# A minibinder against the putative glyoxalase superfamily protein PhnB

The target is the putative glyoxalase superfamily protein PhnB from Sediminibacterium.

Target sequence: MNTPVTHTGSGVFLTFSGNCREAFTLYHACFGGDLVIEDFTQKIGTYADRPVIRAVLHSPIVTIQGSDLVYHEGRRVGNYMAVLILCRSCEERKHFIVQLYDYENTLVVMEDQEPLIEIIDRFDVRWMFAI

Starting binder: SNRKKERAEGEFGGVEFSAEVLKDGRIVYTLRQRLKSGKIMSIHFIIREDATYEEVRAFIREQYAQVMAAFGEDFSEDIFDAFMDFIRDFMA

The two are predicted to dock like this:
């Protein structure tokens, strides 16, 4: 193996309560890249909208994974973590945020070089968009 | 159509307005204003393609009032009405 493995073994894993496929379909549309989804229909084969075992989005902008496997107490939404997206310009950042808001919403920006913009999407995933 | 614009700009009372049609058909209406602090704030209202004027007005009134309250700014009926006139003209 000639490629270092120092950072390929880690990433952000997001949990959902049955809408992981919808969320990752949106993220794929926003950030591009390759989306791979494994669900229970591969094992038992009867469920069109069954929970996602694992979704992997690999793109130049972000690598994230997620699942609908929510045990016991269900999904718990916290505020201590966010997915960081490093943007090349204010216009690129606005473009990603507007696409991530694939519904009606309001975005407030302080014009002069706001370093971070925090977004909570309709799947309750928290994002930080940096310049 | 001759009436469909992709972008427009306006202003009232020192507040700048703009509208932009996104490639997916949604519209972003923007209000750019100076706060009491002197800082310039842009508010982008992201609106679905098929929203009626009445739906847009209700949404923007609620959102704009919430933003102004959050920043300790006064809500101006005159600015809101001018912005809605701008939007009505854009939608026509």
């Amino acid at each position: 193996m000639n490629t270092p493995v120092t950072h390929t073994g880690s990433g952000v894993f997001l949990t959902f309560s049955g809408n992981c496929r919808e969320a990752f379909t949106l993220y794929h549309a926003c950030f591009g890249g390759d989306l791979v989804i494994e669900d229970f229909t591969q094992k038992i084969g009867t469920y069109a909208d069954r929970p996602v075992i694992r979704a992997v989005l690999h793109s130049p902008i972000v690598t994230i994974q997620g699942s609908d496997l929510v045990y016991h107490e269900g999904r718990r939404v916290g505020n201590y973590m966010a997915v960081l997206i490093l943007c090349r310009s204010c216009e690129e950042r606005k473009h990603f945020i507007v696409q991530l808001y694939d519904y009606e919403n309001t975005l407030v920006v302080m014009e002069d070089q706001e370093p971070l913009i925090e977004i909570i999407d309709r799947f309750d995933v928290r994002w930080m968009f940096a310049i | 159509s001759n009436r469909k614009k992709e972008r427009a700009e306006g202003e009232f009372g020192g507040v700048e307005f703009s509208a932009e049609v996104l490639k997916d058909g949604r519209i972003v209406y923007t209000l750019r204003q100076r706060l009491k602090s002197g800082k310039i704030m842009s508010i982008h209202f992201i609106i679905r393609e098929d929203a009626t004027y009445e739906e847009v007005r209700a949404f923007i009134r609620e959102q704009y009032a919430q933003v102004m309250a959050a920043f300790g700014e006064d809500f101006s009926e005159d600015i809101f009405d001018a912005f809605m006139d701008f939007i009505r003209d854009f939608m026509a």

All structures here are computer models, and every effect on binding is predicted from them rather than measured.

## Charged side chains around the binder's sheet

Trial 1 makes the binder mutations E20R and R26K, and the design is predicted to bind far worse. In the starting design, E20 on strand 2 forms a salt bridge with target K94, while R26 on strand 3 hydrogen-bonds to the backbone of target V98 and Y101 and rests against D102. The mutant has no reliable modelled pose. Arginine may repel K94, and lysine lacks arginine's broad array of hydrogen-bond donors, but the two effects cannot be separated. The starting design remains the working design.

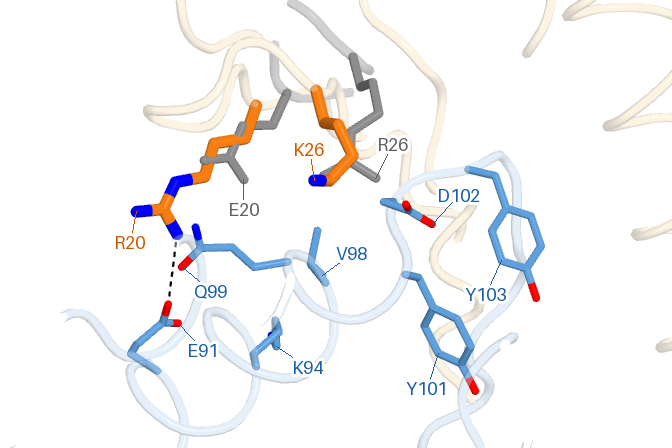
R26K and E20R near target K94, V98, Y101 and D102, with old side chains gray, new ones orange and target residues blue. These views use one predicted model apiece and draw its polar contacts as dashes; only those that persist from model to model count as bonds in the text.

In trial 2, the loop mutations K23R and R48F lower computed binding. Position 23 has no stable contact with either residue. R48 forms a salt bridge with target E104, whereas the uncharged phenylalanine only grazes target D102, and binder L22, I46 and F59 each lose packing. An aromatic ring seems a poor match for this acidic target loop.

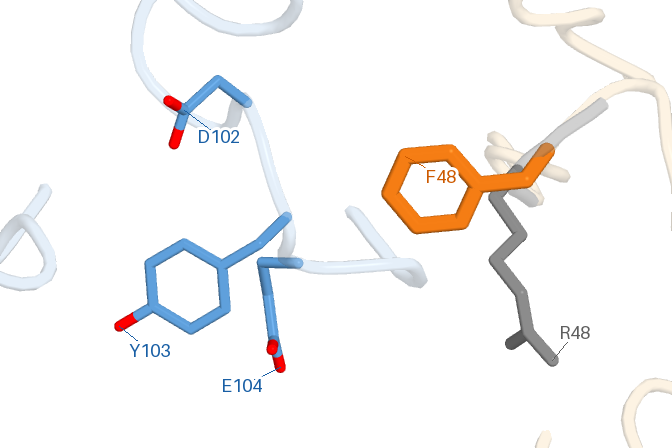
R48F with target D102, Y103 and E104.

## The paired strands and their flanks

Trial 3 combines K4N, I43A and H44L and is predicted to be beneficial. Loop position 4 stays clear of the target, and position 43 on strand 4 touches it only lightly before and after. Like the histidine, L44 packs against target K94, but its backbone now pairs with target V108 instead of L107.

The pose shifts along the target strand: binder I40 pairs with D112 instead of E111, R32 trades its salt bridge with E111 for one with D112, and L35 and K39 leave M110. The new register may fit better, though no single mutation can be credited. All three enter the working design.

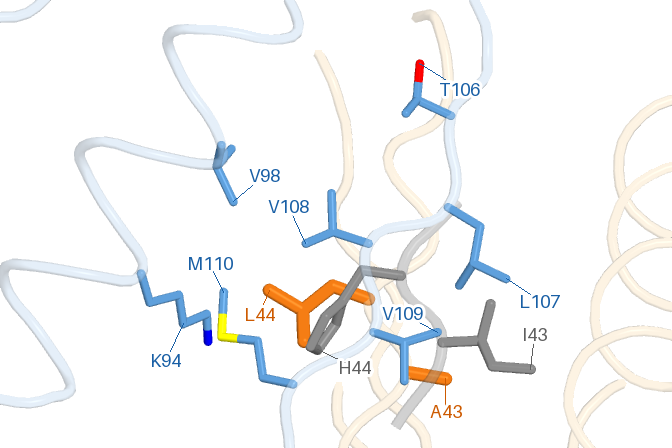
H44L and I43A with target K94, L107, V108 and V109.

Trial 4, Q66K in helix 1 with E77Q in helix 2, is predicted to be neutral. Neither position holds a lasting contact before or after, which probably explains why the added positive charge matters little. Neither mutation is kept.

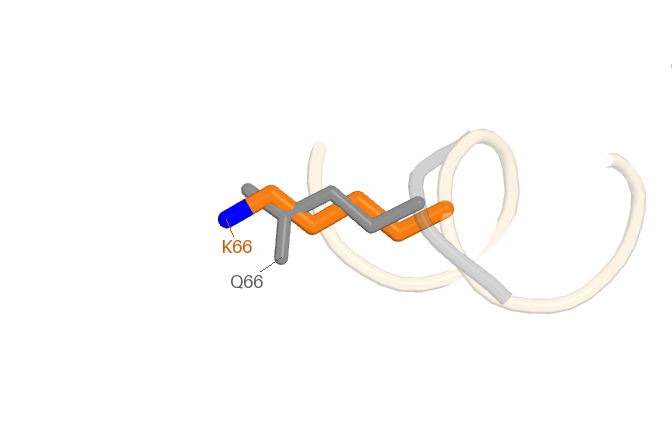
Q66K, with no target residue close enough to be drawn.

With E20R, R32A and L44Y in trial 5, computed binding falls sharply. In the shifted pose E20 lies near the like-charged target E91; arginine removes that proximity but finds no partner. A32 gives up the salt bridge to target D112. Y44 adds packing on target V108 and M110, while binder I46 loses target Y101. The missing salt bridge and the bulk of tyrosine are both plausible causes.

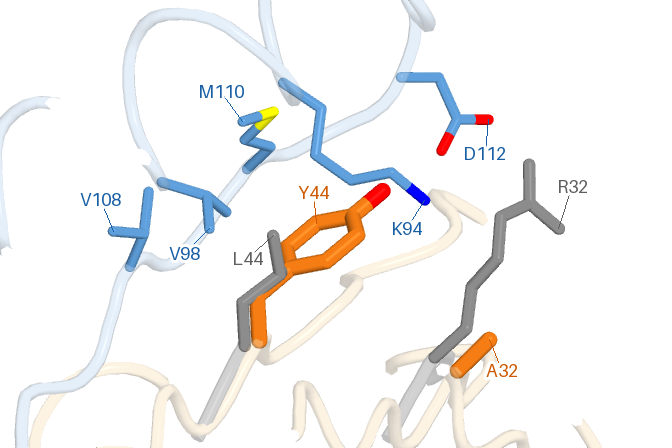
L44Y and R32A with target K94, V108, M110 and D112.

Trial 6 introduces L44V and R48A, which together are predicted to be helpful. V44 keeps the backbone pairing and the contact with target K94, and adds packing on V108 and M110. Valine's branched shape also suits a β-strand. R48, which in this pose offers only a backbone hydrogen bond to target N105, gives way to an alanine that keeps the bond and nestles against E104.

Nearby, binder R26 gains a hydrogen bond to the backbone of target Y103 and packing on E104, and T30 gains a hydrogen bond to K94. The smaller side chains may let the surfaces settle together. Both mutations join the working design.

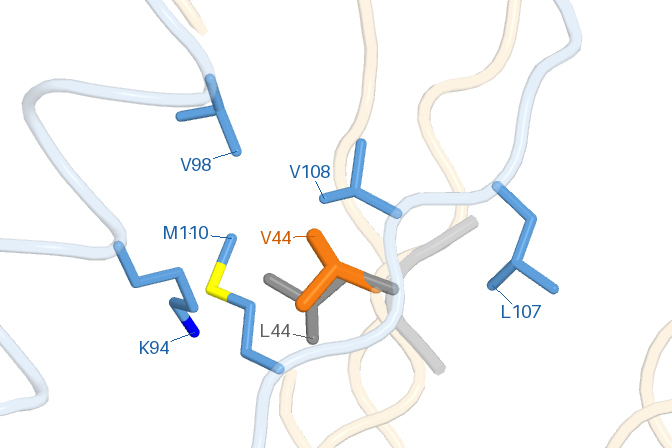
L44V with target K94, V108 and M110.

## Strand 4 and its neighbors

In trial 7, F45Y, A48R and Q66K give a design predicted to bind worse. Y45 lies against target L107 just as phenylalanine does, and position 66 remains out of contact. R48 retains the backbone bond to target N105 but loses alanine's packing on E104.

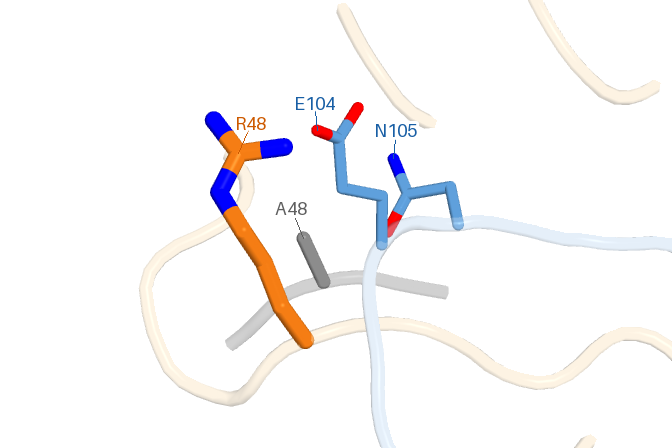
A48R with target E104 and N105.

Trial 8 makes only F45Y and Q66K, and the pair is predicted to be harmless. The ring at 45 still meets target L107, and K66 has no steady partner. Since this design differs from the previous one only at position 48, the comparison assigns that loss to A48R. The working design stays as it is.

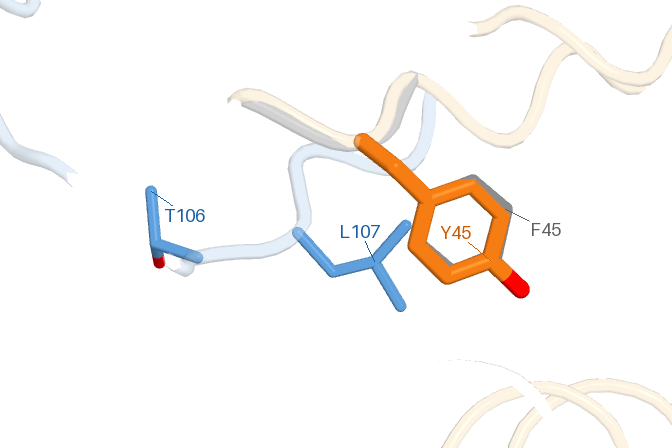
F45Y with target T106 and L107.

Computed binding holds about level in trial 9, with S42V, V44L and Q63N. V42 preserves the backbone pairing with target M110 and adds packing on D112, and N63 on helix 1 makes firmer contact with target L107. L44 gives up side-chain packing on target V108 and M110, while R26 and T30 lose what they gained in trial 6. Gains and losses may cancel, and nothing is carried forward.

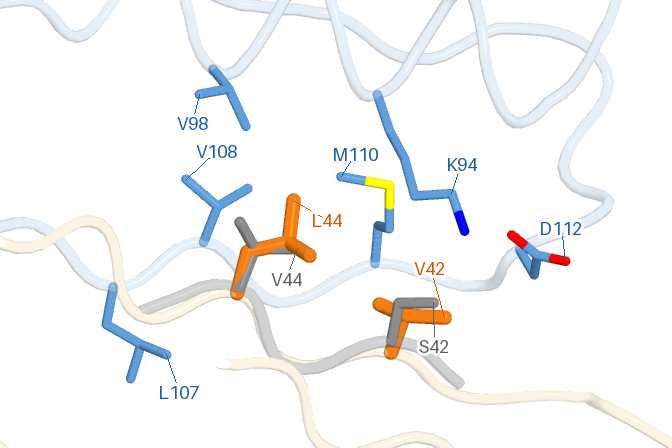
V44L and S42V with target K94, V108, M110 and D112.

Trial 10 brings R26N, T30W and I47D, a set predicted to be strongly deleterious. Arginine reaches the backbone of target V98, Y101 and Y103, where a helix runs into a loop; the shorter asparagine bonds only to D102. W30 replaces a hydrogen bond to target K94 with packing, and position 47 barely reaches target N105 either way. Binder D24 also ends up near the like-charged D102. Losing the arginine anchor is a likely contributor, though it is not tested alone.

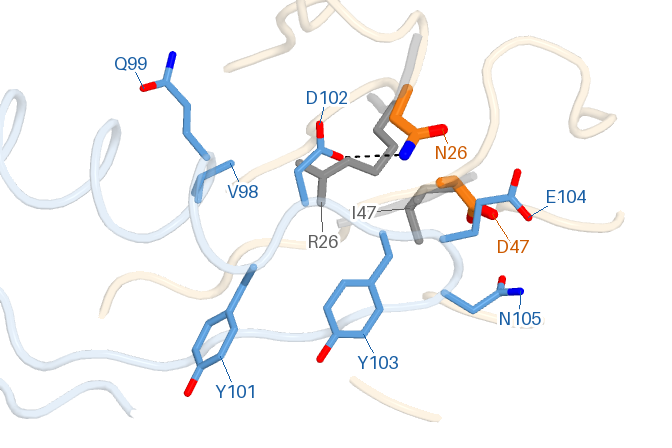
R26N and I47D with target V98, Y101, D102, Y103 and N105.

## The two ends of the strand pair

Computed binding goes down in trial 11, which pairs S42V with A48R. V42 adds packing on target M110 and D112, although binder V44 loses M110. R48 again fails to pack against target E104, and R26 lets go of both Y103 and E104. A long side chain at 48 may disturb the binder's fit to this loop.

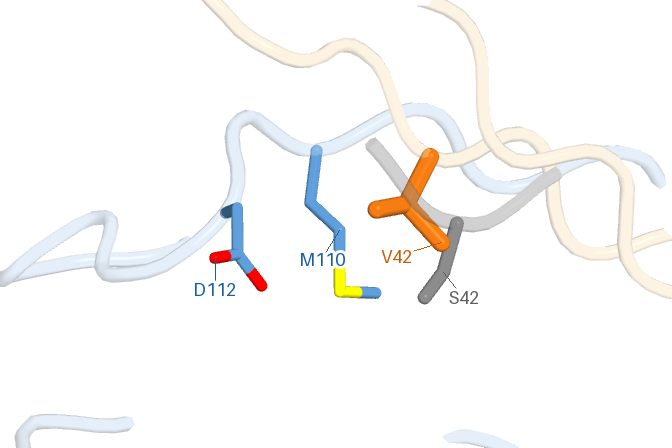
S42V with target M110 and D112.

F45Y and A48R, in trial 12, are predicted to be harmful. Y45 keeps its contact with target L107, but position 48 loses target E104, R26 loses Y103 and E104, and I46 loses its backbone pairing with N105. Given that F45Y is tolerated in trial 8, the arginine is the likelier cause.

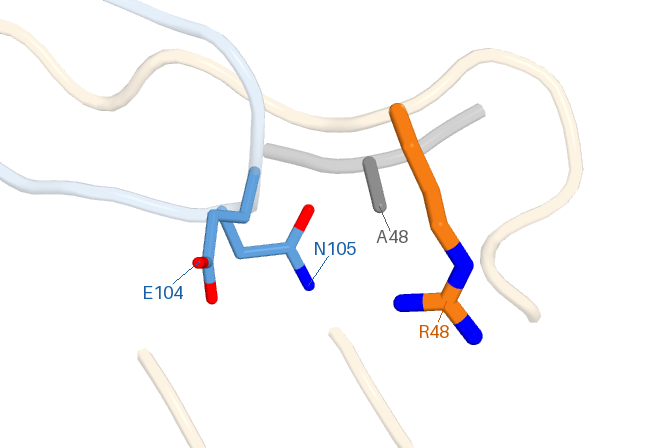
A48R with target E104 and N105.

Trial 13 combines S42V with A48K, and this design is predicted to bind worse. V42 behaves as in trial 11. Lysine keeps both of alanine's contacts, with target E104 and N105, yet binder R26 loses its packing on E104 and F71 loses target E111. Like arginine in this pose, lysine forms no salt bridge, so a positive charge at 48 seems to earn nothing from the acidic loop.

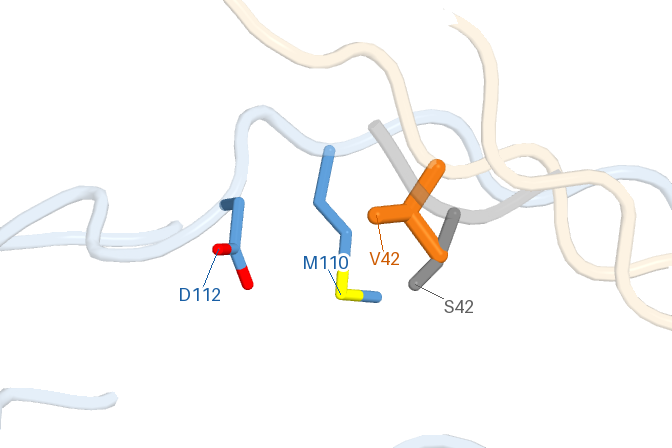
S42V with target M110 and D112.

## The nonpolar faces of the interface

Trial 14, with G38D, F45W and Q63M, leaves computed binding essentially unchanged. Position 38 only brushes target Q113 as either residue. W45 takes over the packing on target L107, and M63 adds to it. This patch appears to accept several aromatic rings without rewarding extra bulk, and the mutations are not kept.

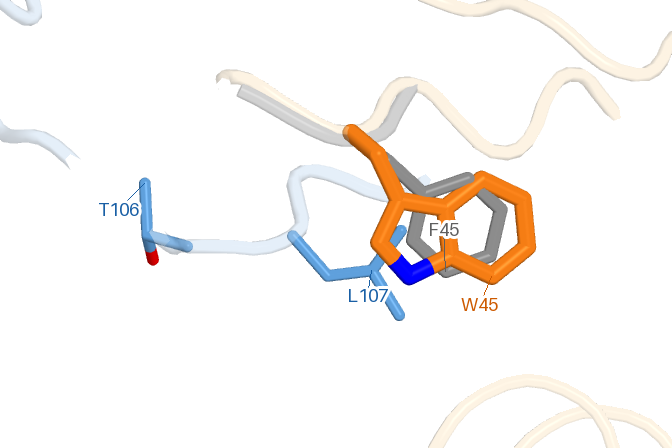
F45W with target T106 and L107.

V44M and I47E in trial 15 are also predicted to be neutral. The flexible methionine keeps valine's contacts and extends to target V98, while position 47 stays marginal. Binder S42 gains hydrogen bonds to target K94 and D112, but T30 and A48 lose theirs, and R32 comes near the like-charged K94. These changes may offset each other, and the working design retains valine and isoleucine.

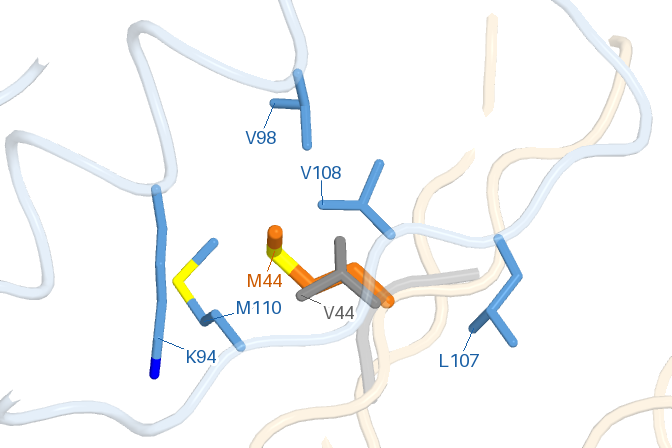
V44M with target K94, V98, V108 and M110.

In trial 16, V28L and A48R send computed binding down. On strand 3, L28 packs against target V98 as valine does, but binder L22 loses that residue and V44 loses target M110. R48 keeps both of alanine's contacts this time, so a lost contact with target E104 cannot be the whole explanation for arginine's poor showing. Crowding around V98 may contribute here.

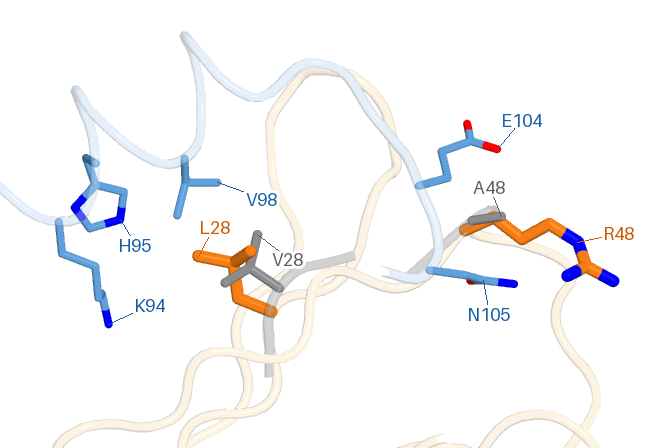
A48R and V28L with target V98, E104 and N105.

Trial 17 makes T30D, S42F and F59S, and the design is predicted to bind much worse. D30 turns the hydrogen bond with target K94 into a salt bridge, and F42 reaches target C90 while keeping its backbone pairing. However, S59 abandons the phenylalanine's packing on target N105 and T106, and binder V28 and V44 lose V98 and M110, respectively. The new contacts apparently cannot make up for the lost packing, and removing a large helix residue may also loosen the binder's fold.

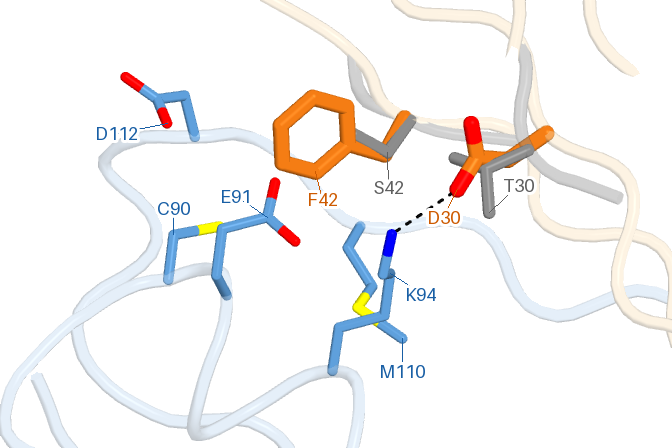
S42F and T30D with target C90, K94, M110 and D112.

## What the target wants from a binder

The best design overall comes from trial 6. It differs from the start by K4N, I43A, H44V and R48A, and is predicted to bind far better, with a confidently modelled interface.

Final binder: SNRNKERAEGEFGGVEFSAEVLKDGRIVYTLRQRLKSGKIMSAVFIIAEDATYEEVRAFIREQYAQVMAAFGEDFSEDIFDAFMDFIRDFMA

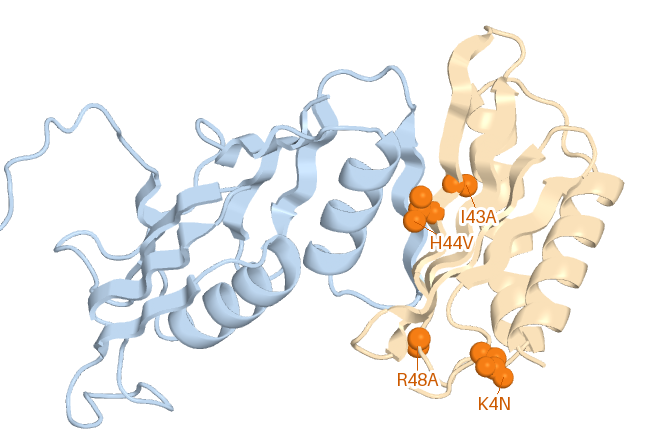
The final complex, with the target pale blue, the binder pale orange and the side chains that differ from the start as orange spheres.

The predictions favor a binder strand that pairs with the target from N105 to D112 through the backbones of I40, S42, V44 and I46. Position 44 suits an aliphatic side chain facing target K94, V108 and M110: valine serves, with leucine and methionine tolerated. Position 45 accepts an aromatic ring against target L107, and position 48 does best with alanine beside target E104.

Around that strand, the favored design covers target V98 with L22, V28 and I46, target N105 and T106 with F59, and target V109 with M41, V67 and F71. Its polar anchors are R26 on the target backbone at V98, Y101 and Y103, T30 on K94, and R32 on D112.

The predictions argue most consistently against a long, positive side chain at 48. They also caution against replacing R26, R32 or F59, or placing arginine at 20, tyrosine at 44 or phenylalanine at 42, although each of these mutations is seen only alongside others.